# Substitutions in a nanobody designed against an alphaproteobacterial antitoxin

The target was the antitoxin of a toxin-antitoxin stability system from Alphaproteobacteria, possibly a single domain of it. Its binding site was mostly helical, with adjoining loops, and mixed acidic side chains with aromatic and aliphatic ones.

Target sequence: MPEIIETTVYRLDELSDGAKDKARAWYREGGFDYGWYDAVYEDFQRIAEILGLNLKTRTVRLMGGGTRQEPCIWFRGFSSQGDGACFESWYSYRKHAPRLIREYAPQNTELHRIADALQAIQRRNFYQLRADASHRGHYYHEYCMSISVERDSPTWQDMTEDAEETIVEALRDLARWLYRQLYREYDYLSSDEVVDETIAANEYTFTEAGRRFG

Starting nanobody (VHH) sequence: QVQLVESGGGSVQAGGSLRLSCAASGRTLVPYTMAWFRQAPGKERENVAVISRRSDDTYYAESVKGRFTISRDNAKNTVYLQMNSLKPEDTAVYYCAAQSYSLLEQYPRKYFHYWGQGTQVTVSS

Co-folded model of the target and the binder:
């Protein structure tokens, strides 16, 4: 026979300070099992398009069957060793990238620098540089990208001596930039103030000791 | 998916006030820049007000500055639009919108990811 068992539950603001800390720890350990990074990925995809990157996609099997295409963007964070972000893309010249990046992200001086560097090296190579970035290995950081650079010249001209290094470092700088945005978003979402607001907005409840119940 | 539902619309005489509310469900609104838009009959939808994720930056269309105030209460998962000194020109369907883009700091923004169904505001003379 079923029976009813009553259990007292507490909102975050009804807990002692020590119990609040436990509730916050619970949220930080398990509350980021969703796409909290979606905004960063969406901005990155638009930035990539502006800069001349065509992000590669991969097929992902859904638990309920079917498939979807996901951009080849990966990260692992936010401890120190081996962490970072990376991506797979093709790259070619994109007209107006320095202006368009300033319109999209007017305050992001690192993106402006990257766009300007890409524009400058493309100009010196008659806008014919192309690159392919592919991920290799078990880690997700900028040095896990294998980047090949070539010049598509109908007159068989070689790229300038600085072209490969410039393109490779620009794409690696972009991966470092991506990781910093992911870290910033995570750090914001995991601060005490934001965690408390998020717990309240989701109406999570806890035991008197601060353990998740419900 | 965050889901947005507006309330508080209605009819009011010119000079009156209304307060619109936008309740979020499905996910919290904590990570989103939030906005109010409006669309009058025969006109294109226009941005009315924007508030940043932590309420530290706001934007208002010139036509509503000094009369409308956007605010948010993340803990209650709600965004508000206080509309004072209403004019017949404010008659429109008002929409709540959320933007998932954390990098864009320039207002007004064109690109909002999530939208409510709208609430009618009618201001009679």
């Amino acid at each position: 026979m079923p029976e009813i068992i009553e259990t007292t539950v507490y909102r975050l603001d009804e807990l002692s300070d020590g119990a609040k800390d436990k509730a916050r720890a619970w949220y930080r350990e398990g509350g980021f099992d969703y796409g909290w990074y979606d905004a960063v990925y969406e901005d990155f995809q638009r930035i990539a398009e502006i800069l001349g990157l065509n992000l590669k996609t991969r097929t992902v099997r859904l638990m309920g069957g079917g498939t979807r295409q996901e951009p080849c963007i990966w990260f692992r964070g936010f401890s120190s060793q081996g962490d970072g972000a990376c991506f797979e893309s093709w790259y070619s010249y994109r007209k107006h990238a320095p202006r368009l990046i300033r319109e999209y992200a007017p305050q992001n001086t690192e993106l402006h620098r990257i766009a300007d560097a890409l524009q400058a090296i493309q100009r010196r190579n008659f806008y014919q540089l192309r690159a392919d970035a592919s991920h290799r290995g078990h880690y997700y950081h900028e040095y896990c990208m294998s980047i090949s650079v070539e010049r598509d010249s109908p007159t068989w001209q070689d790229m300038t001596e600085d072209a490969e290094e410039t393109i490779v470092e620009a794409l690696r700088d972009l991966a470092r930039w991506l990781y910093r945005q992911l870290y910033r978003e995570y750090d914001y979402l995991s601060s005490d103030e934001v965690v408390d607001e998020t717990i309240a907005a989701n109406e999570y409840t806890f035991t008197e000791a601060g353990r998740r119940f419900g | 998916q965050v889901q947005l539902v507006e309330s508080g619309g209605g009819s009011v005489q010119a000079g009156g006030s209304l307060r619109l509310s936008c309740a979020a469900s499905g996910r919290t609104l904590v990570p989103y820049t939030m906005a109010w838009f409006r669309q009058a009959p025969g006109k294109e939808r226009e941005n009315v007000a924007v508030i940043s994720r932590r309420s530290d930056d706001t934007y208002y269309a010139e036509s509503v500055k000094g009369r409308f105030t956007i605010s948010r209460d993340n803990a209650k998962n709600t965004v508000y639009l206080q509309m004072n000194s209403l004019k017949p020109e404010d008659t429109a369907v008002y929409y709540c919108a959320a933007q998932s883009y954390s990098l864009l700091e320039q207002y007004p923004r064109k690109y909002f990811h999530y939208w409510g169904q709208g609430t009618q505001v009618t201001v009679s003379s």

Residues were numbered sequentially along each chain, without an antibody numbering scheme. All structures and all effects of sequence changes were computed, and none was measured. Each trial altered the incumbent, the best design up to that point, and was compared with it.

In the starting model, the binder's CDR1, CDR2 and framework residue N74 met the target between E185 and A201, while CDR3 lay against the target around D43, Y104 and W177.

## Trial 1: R54G

The binder's R54, in CDR2, lay against target Y188 and formed a salt bridge with target E193. The likely effect of R54G was weaker predicted binding. The variant could not be placed reliably on the target. Glycine offers neither a charge nor a side chain to pack, and either loss may have mattered.

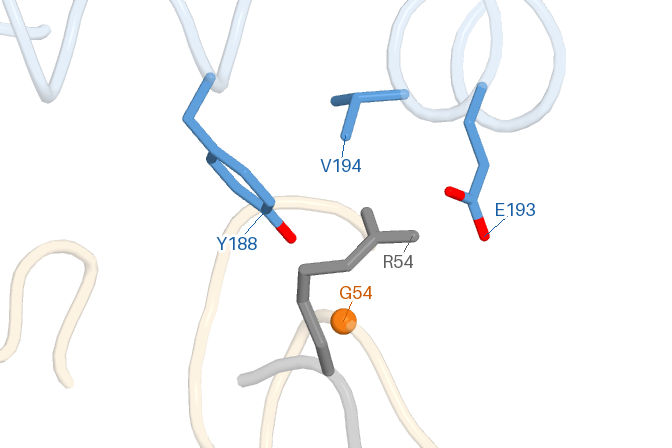
R54G near target Y188, E193 and V194, with the old side chain in gray, the new one in orange and target residues in blue. Only one of the repeated predictions is pictured each time, with dashes for its possible hydrogen bonds; the discussion ignores those that don't recur across predictions.

## Trial 2: Y111H

The binder's Y111, in CDR3, rested on target R46. Seemingly, the Y111H variant had a lower computed affinity than the incumbent. Its position on the target was uncertain. The smaller, more polar histidine ring may have been a poor replacement for the broad face of tyrosine.

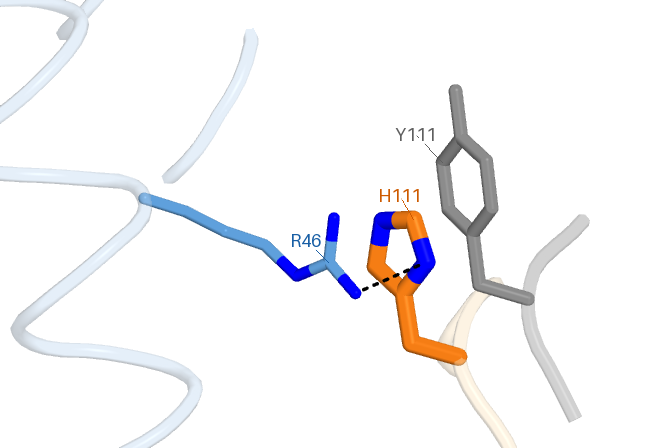
Y111H beside target R46.

## Trial 3: R53W and Y111T

The binder's R53, in CDR2, paired with target E185 and leaned on target Y188, while its Y111 contacted target R46. R53W with Y111T gave a worse predicted binder. No dependable binding arrangement emerged. The pair removed a positive charge and the CDR3 aromatic ring together, so their effects could not be separated.

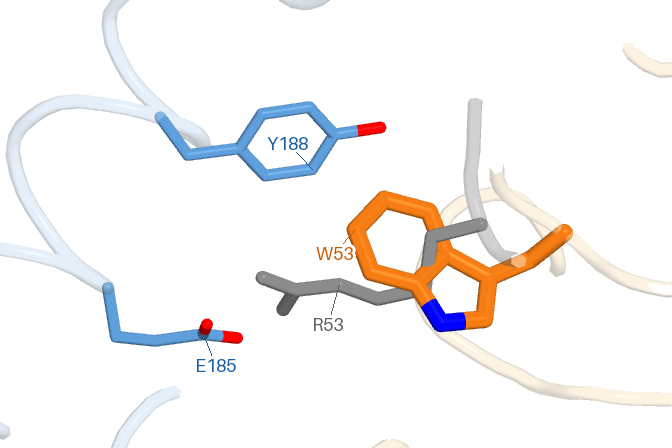
R53W beside target E185 and Y188.

## Trial 4: S100K and L103V

In the binder's CDR3, S100 grazed target A39. Binder L103 contacted target D43 and W177, with a backbone hydrogen bond to D43. With S100K and L103V, modelled binding improved, and the variant became the incumbent.

V103 kept the backbone bond and packed against target V40, while K100 still only brushed A39. Valine may have fitted well against V40, and lysine may have suited the acidic surroundings, but neither was tested alone.

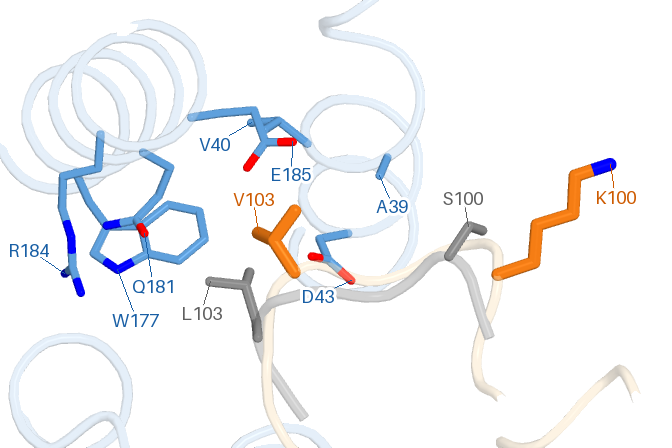
L103V and S100K near target A39, V40, D43 and W177.

## Trial 5: Y101H and S102F

In the incumbent's CDR3, Y101 lay against target E42, and S102 hydrogen-bonded to target D43. The variant carrying Y101H and S102F was predicted to bind less well.

The binder shifted, with H101 contacting target E42 and D43 and F102 only skimming D43, Q181 and E185. Binder K100 gained a salt bridge to E42, and binder V103 exchanged target V40 for W177, but binder L104 left D43 and W177. Losing the serine hydroxyl and displacing the leucine were plausible costs, although neither substitution was isolated.

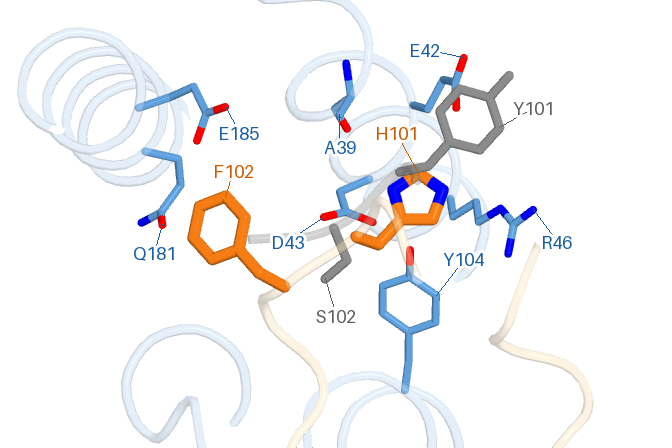
Y101H and S102F near target E42, D43, Q181 and E185, with the old binder superposed on the new pose.

## Trial 6: Y111F

The binder's Y111 now hydrogen-bonded to target E103 and packed against target Y104. The likely effect of Y111F was that predicted binding became neither stronger nor weaker, and the incumbent was kept.

F111 contacted E103 and Y104 without the hydrogen bond. Elsewhere, binder T28 reached target N202, and binder Y101 traded target E42 for A39 and a hydrogen bond to E185. Together with the earlier histidine result, this suggested that the six-membered ring mattered more than its hydroxyl.

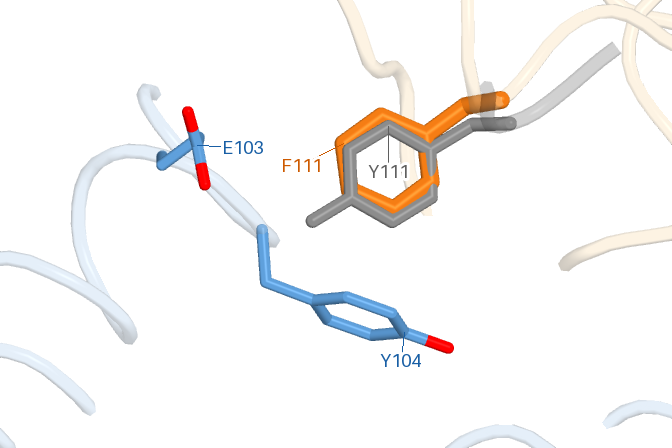
Y111F beside target E103 and Y104.

## Trial 7: V103N

The binder's V103 sat against target V40, its backbone hydrogen-bonded to target D43. The V103N variant's computed affinity was much lower than the incumbent's. It had no reliable placement. Asparagine is close to valine in size, so its polarity was the likelier problem beside the nonpolar V40.

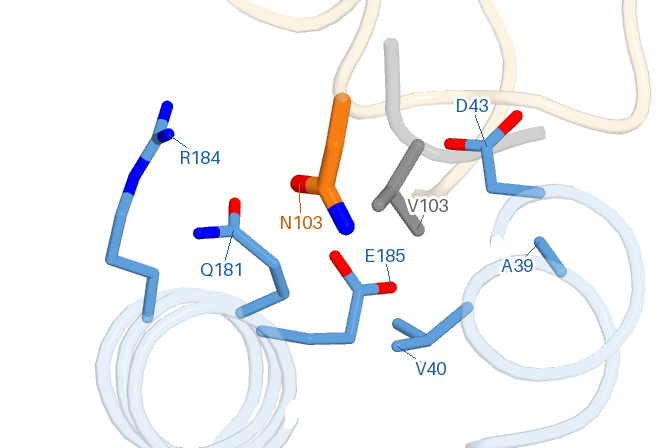
V103N near target V40, D43, Q181 and E185.

## Trial 8: V103R

The same binder valine, with its contacts to target V40 and D43, was changed to arginine. V103R yielded a worse binder in the prediction. The docking was again uncertain. Despite the acidic target residues nearby, a long, charged side chain apparently could not replace compact hydrophobic packing.

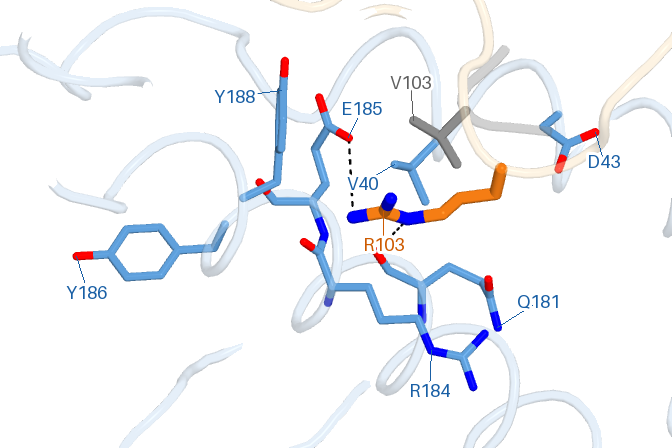
V103R near target V40, D43, R184 and E185.

## Trial 9: Y101S

The binder's Y101 rested against target E42. As for Y101S, predicted binding improved, and the substitution was carried forward.

S101 made only glancing contact with target A39, E42 and D43, while binder Y111 gained packing against target E103. The tyrosine ring was evidently dispensable in the model. Removing it may have let CDR3 settle more comfortably, although the contacts did not clearly explain the gain.

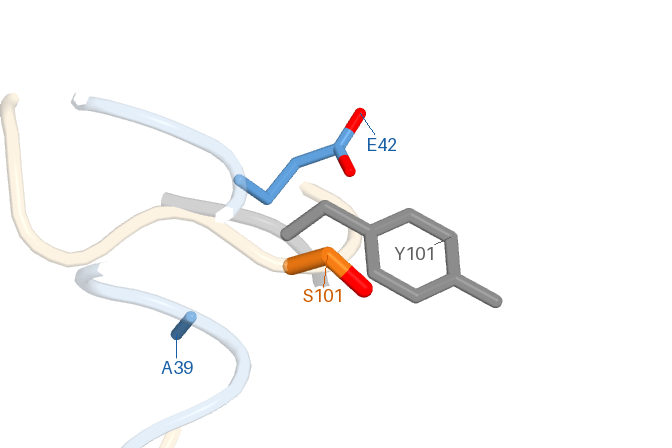
Y101S beside target A39 and E42.

## Trial 10: L104W and Q106I

In CDR3, the binder's L104 nestled against target D43, Y104 and W177. Binder Q106 contacted target Y104 and hydrogen-bonded to its backbone. The variant with L104W and Q106I was expected to bind the target less well.

The binder moved, leaving W104 against target Y188 and I106 without a stable partner. Binder V103, Y107 and P108 also lost their contacts with target V40, Q107 and E103, respectively. Tryptophan may have been too large for the leucine's niche, and isoleucine lacks a hydrogen-bonding side chain, so either could have contributed.

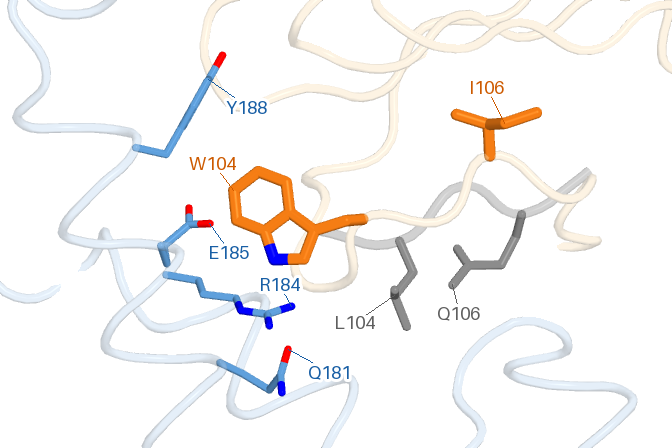
L104W and Q106I with target Q181, R184, E185 and Y188, the old binder being superposed on the new pose.

## Trial 11: S101H

The binder's S101 lightly touched target A39, E42 and D43. S101H left predicted binding about as strong as before and was not adopted. H101 packed against A39 with no apparent benefit. This tolerance of histidine pointed to S102F as the likelier cost in trial 5, although the backgrounds differed.

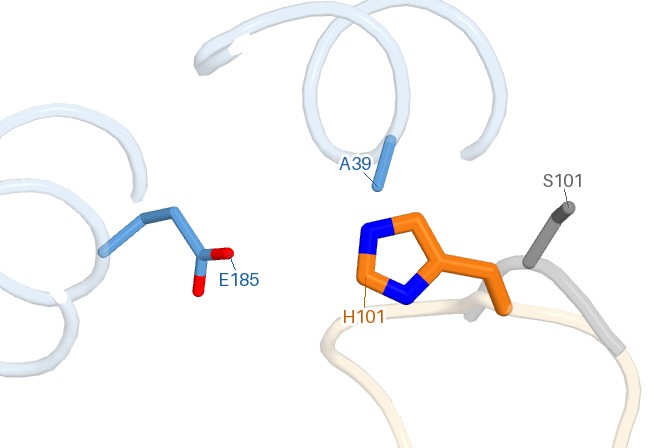
S101H near target A39 and E185, with the old binder superposed on the new pose.

## Trial 12: V103Y

The binder's V103 now contacted target A39 as well as V40 and retained its backbone bond to D43. The V103Y variant's modelled affinity fell far below the incumbent's. No trustworthy pose was found. The bulky, rigid ring probably did not fit the space between the target's helices.

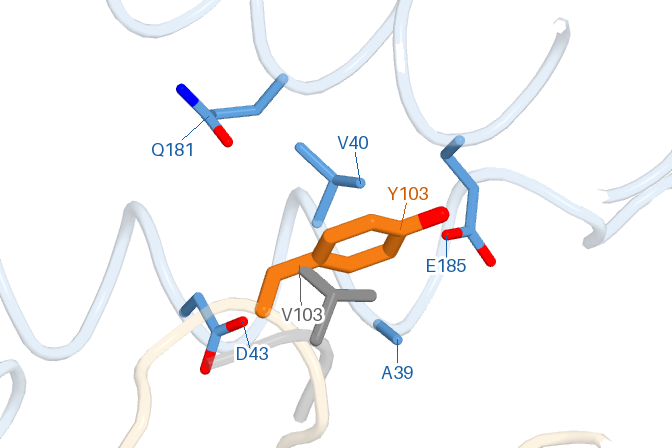
V103Y near target A39, V40, D43 and Q181, with the variant superposed on the earlier design's pose.

## Trial 13: R53V and Q106L

The binder's R53 bridged to target E185 and lay on target Y188, while its Q106 packed against target Y104 and bonded to that residue's backbone. R53V with Q106L made a much worse predicted binder. The complex could not be modelled with confidence. Both substitutions exchanged polar interactions for purely hydrophobic side chains, and their shares of the loss remained unknown.

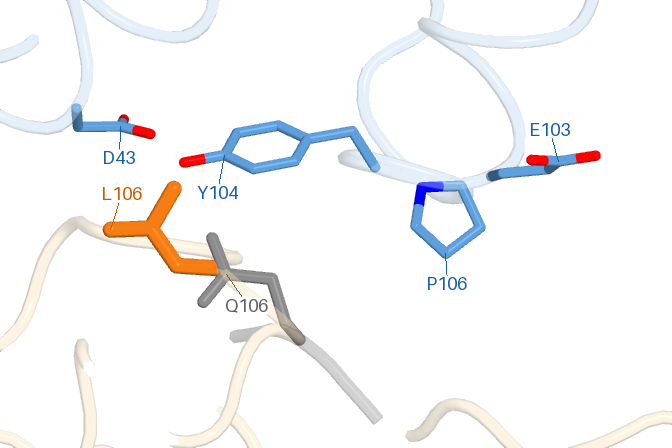
Q106L near target D43, E103, Y104 and P106.

## Trial 14: P31I and V103L

The binder's P31, in CDR1, had no persistent target contact. Its V103 touched target A39 and V40 and bonded through its backbone to D43. With P31I and V103L, computed binding improved greatly. The variant became the incumbent, restoring the original leucine.

The new side chains made only light contact, I31 with target E185 and L189, and L103 with target D43, Q181 and E185. However, the pose shifted, and binder R54 gained packing against target E193 and salt bridges to E193 and E197. Binder V30 left target E197, binder Q106 lost its bond to target Y104, and binder Y107 left target P106. The gain may have come from this repositioning, perhaps eased by removing proline's backbone constraint, but neither substitution could be credited alone.

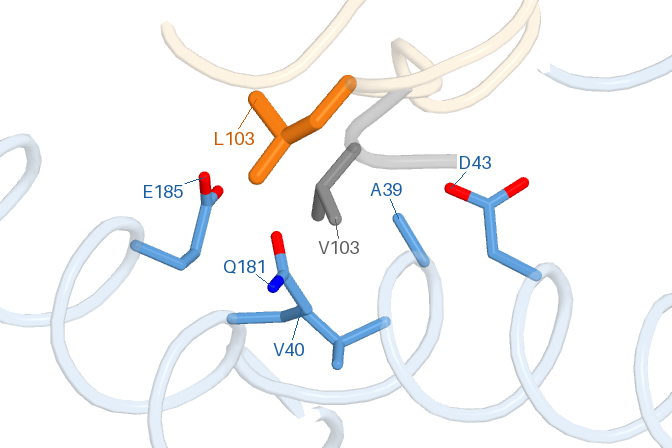
V103L near target A39, V40, D43, Q181 and E185.

## Trial 15: L29I

The binder's L29, in CDR1, had no lasting contact with the target. The L29I variant was predicted to bind about equally well, and the incumbent stayed.

I29 also made no steady contact, yet the pose moved. Binder S102 gained packing against target V40 and a backbone bond to D43, and binder L103 settled against D43. Binder L104 left target D43, Y104 and A105. These changes may have offset one another.

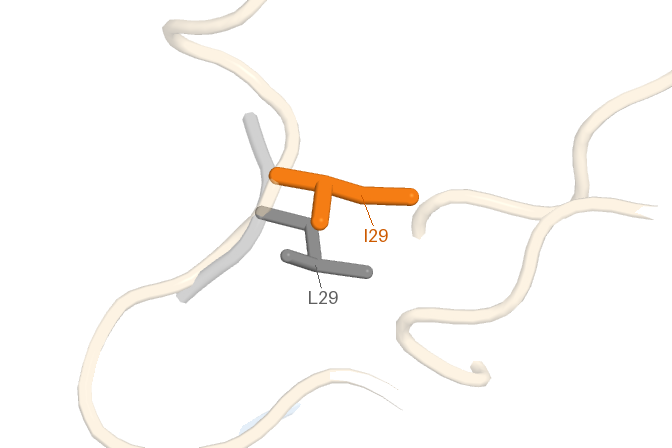
L29I, with no target residue close enough to be drawn.

## Trial 16: R54L and R109H

The binder's R54 lay against target Y188 and E193 and formed salt bridges with E193 and E197. Its R109, in CDR3, had no stable target partner. The likely effect of R54L with R109H was weaker modelled binding.

L54 retained only the Y188 contact, and H109 remained unengaged. Binder E105 reached target Q107, while binder L104 lost target W177. The missing salt bridges were the most plausible cause, consistent with R54G, although a contribution from R109H could not be excluded.

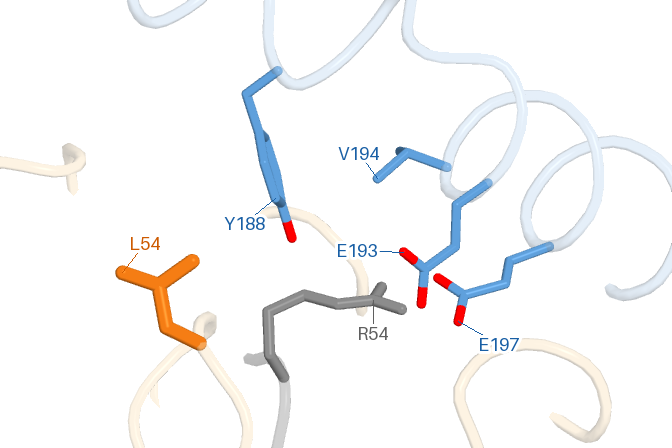
R54L near target Y188, E193, V194 and E197.

## The resulting design

The best design was that of trial 14, which differed from the start by P31I, S100K and Y101S. It was predicted to bind far better than the starting nanobody, and its interface was modelled with confidence.

Final sequence: QVQLVESGGGSVQAGGSLRLSCAASGRTLVIYTMAWFRQAPGKERENVAVISRRSDDTYYAESVKGRFTISRDNAKNTVYLQMNSLKPEDTAVYYCAAQKSSLLEQYPRKYFHYWGQGTQVTVSS

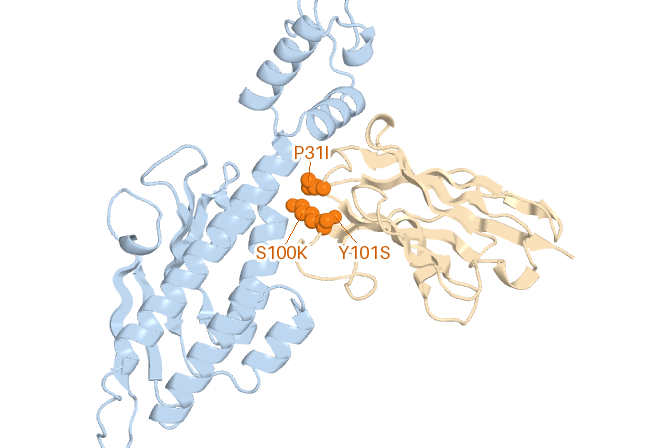
The whole final complex, with the target in pale blue, the binder in pale orange and side chains that differ from the start as orange spheres.

## What the target wants from a binder

The predictions favored positive charge facing the target's acidic residues. Binder R53 paired with E185, R54 with E193 and E197, and K100 with D38, while the arginines also packed against target Y188. Every variant lacking either CDR2 arginine fared worse, although only R54 was changed alone.

In the binder's CDR3, the predictions favored serine at 102, bonded to target D43, and valine or leucine at 103. Leucine at 104 occupied a largely hydrophobic niche formed by target D43, I47, Y104, A105, N108 and W177. Serine or histidine suited binder position 101, and tyrosine or phenylalanine suited 111.

The favored design also carried isoleucine at 31, near target L189. Binder T28, V30, N74, A75 and N77, none of which was varied, supplied packing and hydrogen bonds along the target from Y188 to A201.

The predictions argued against removing the CDR2 charges, placing polar, charged or aromatic side chains at binder position 103, or using histidine at 111. On the weaker evidence of paired substitutions, they also disfavored large aromatics at 102 or 104 and aliphatic residues at 106.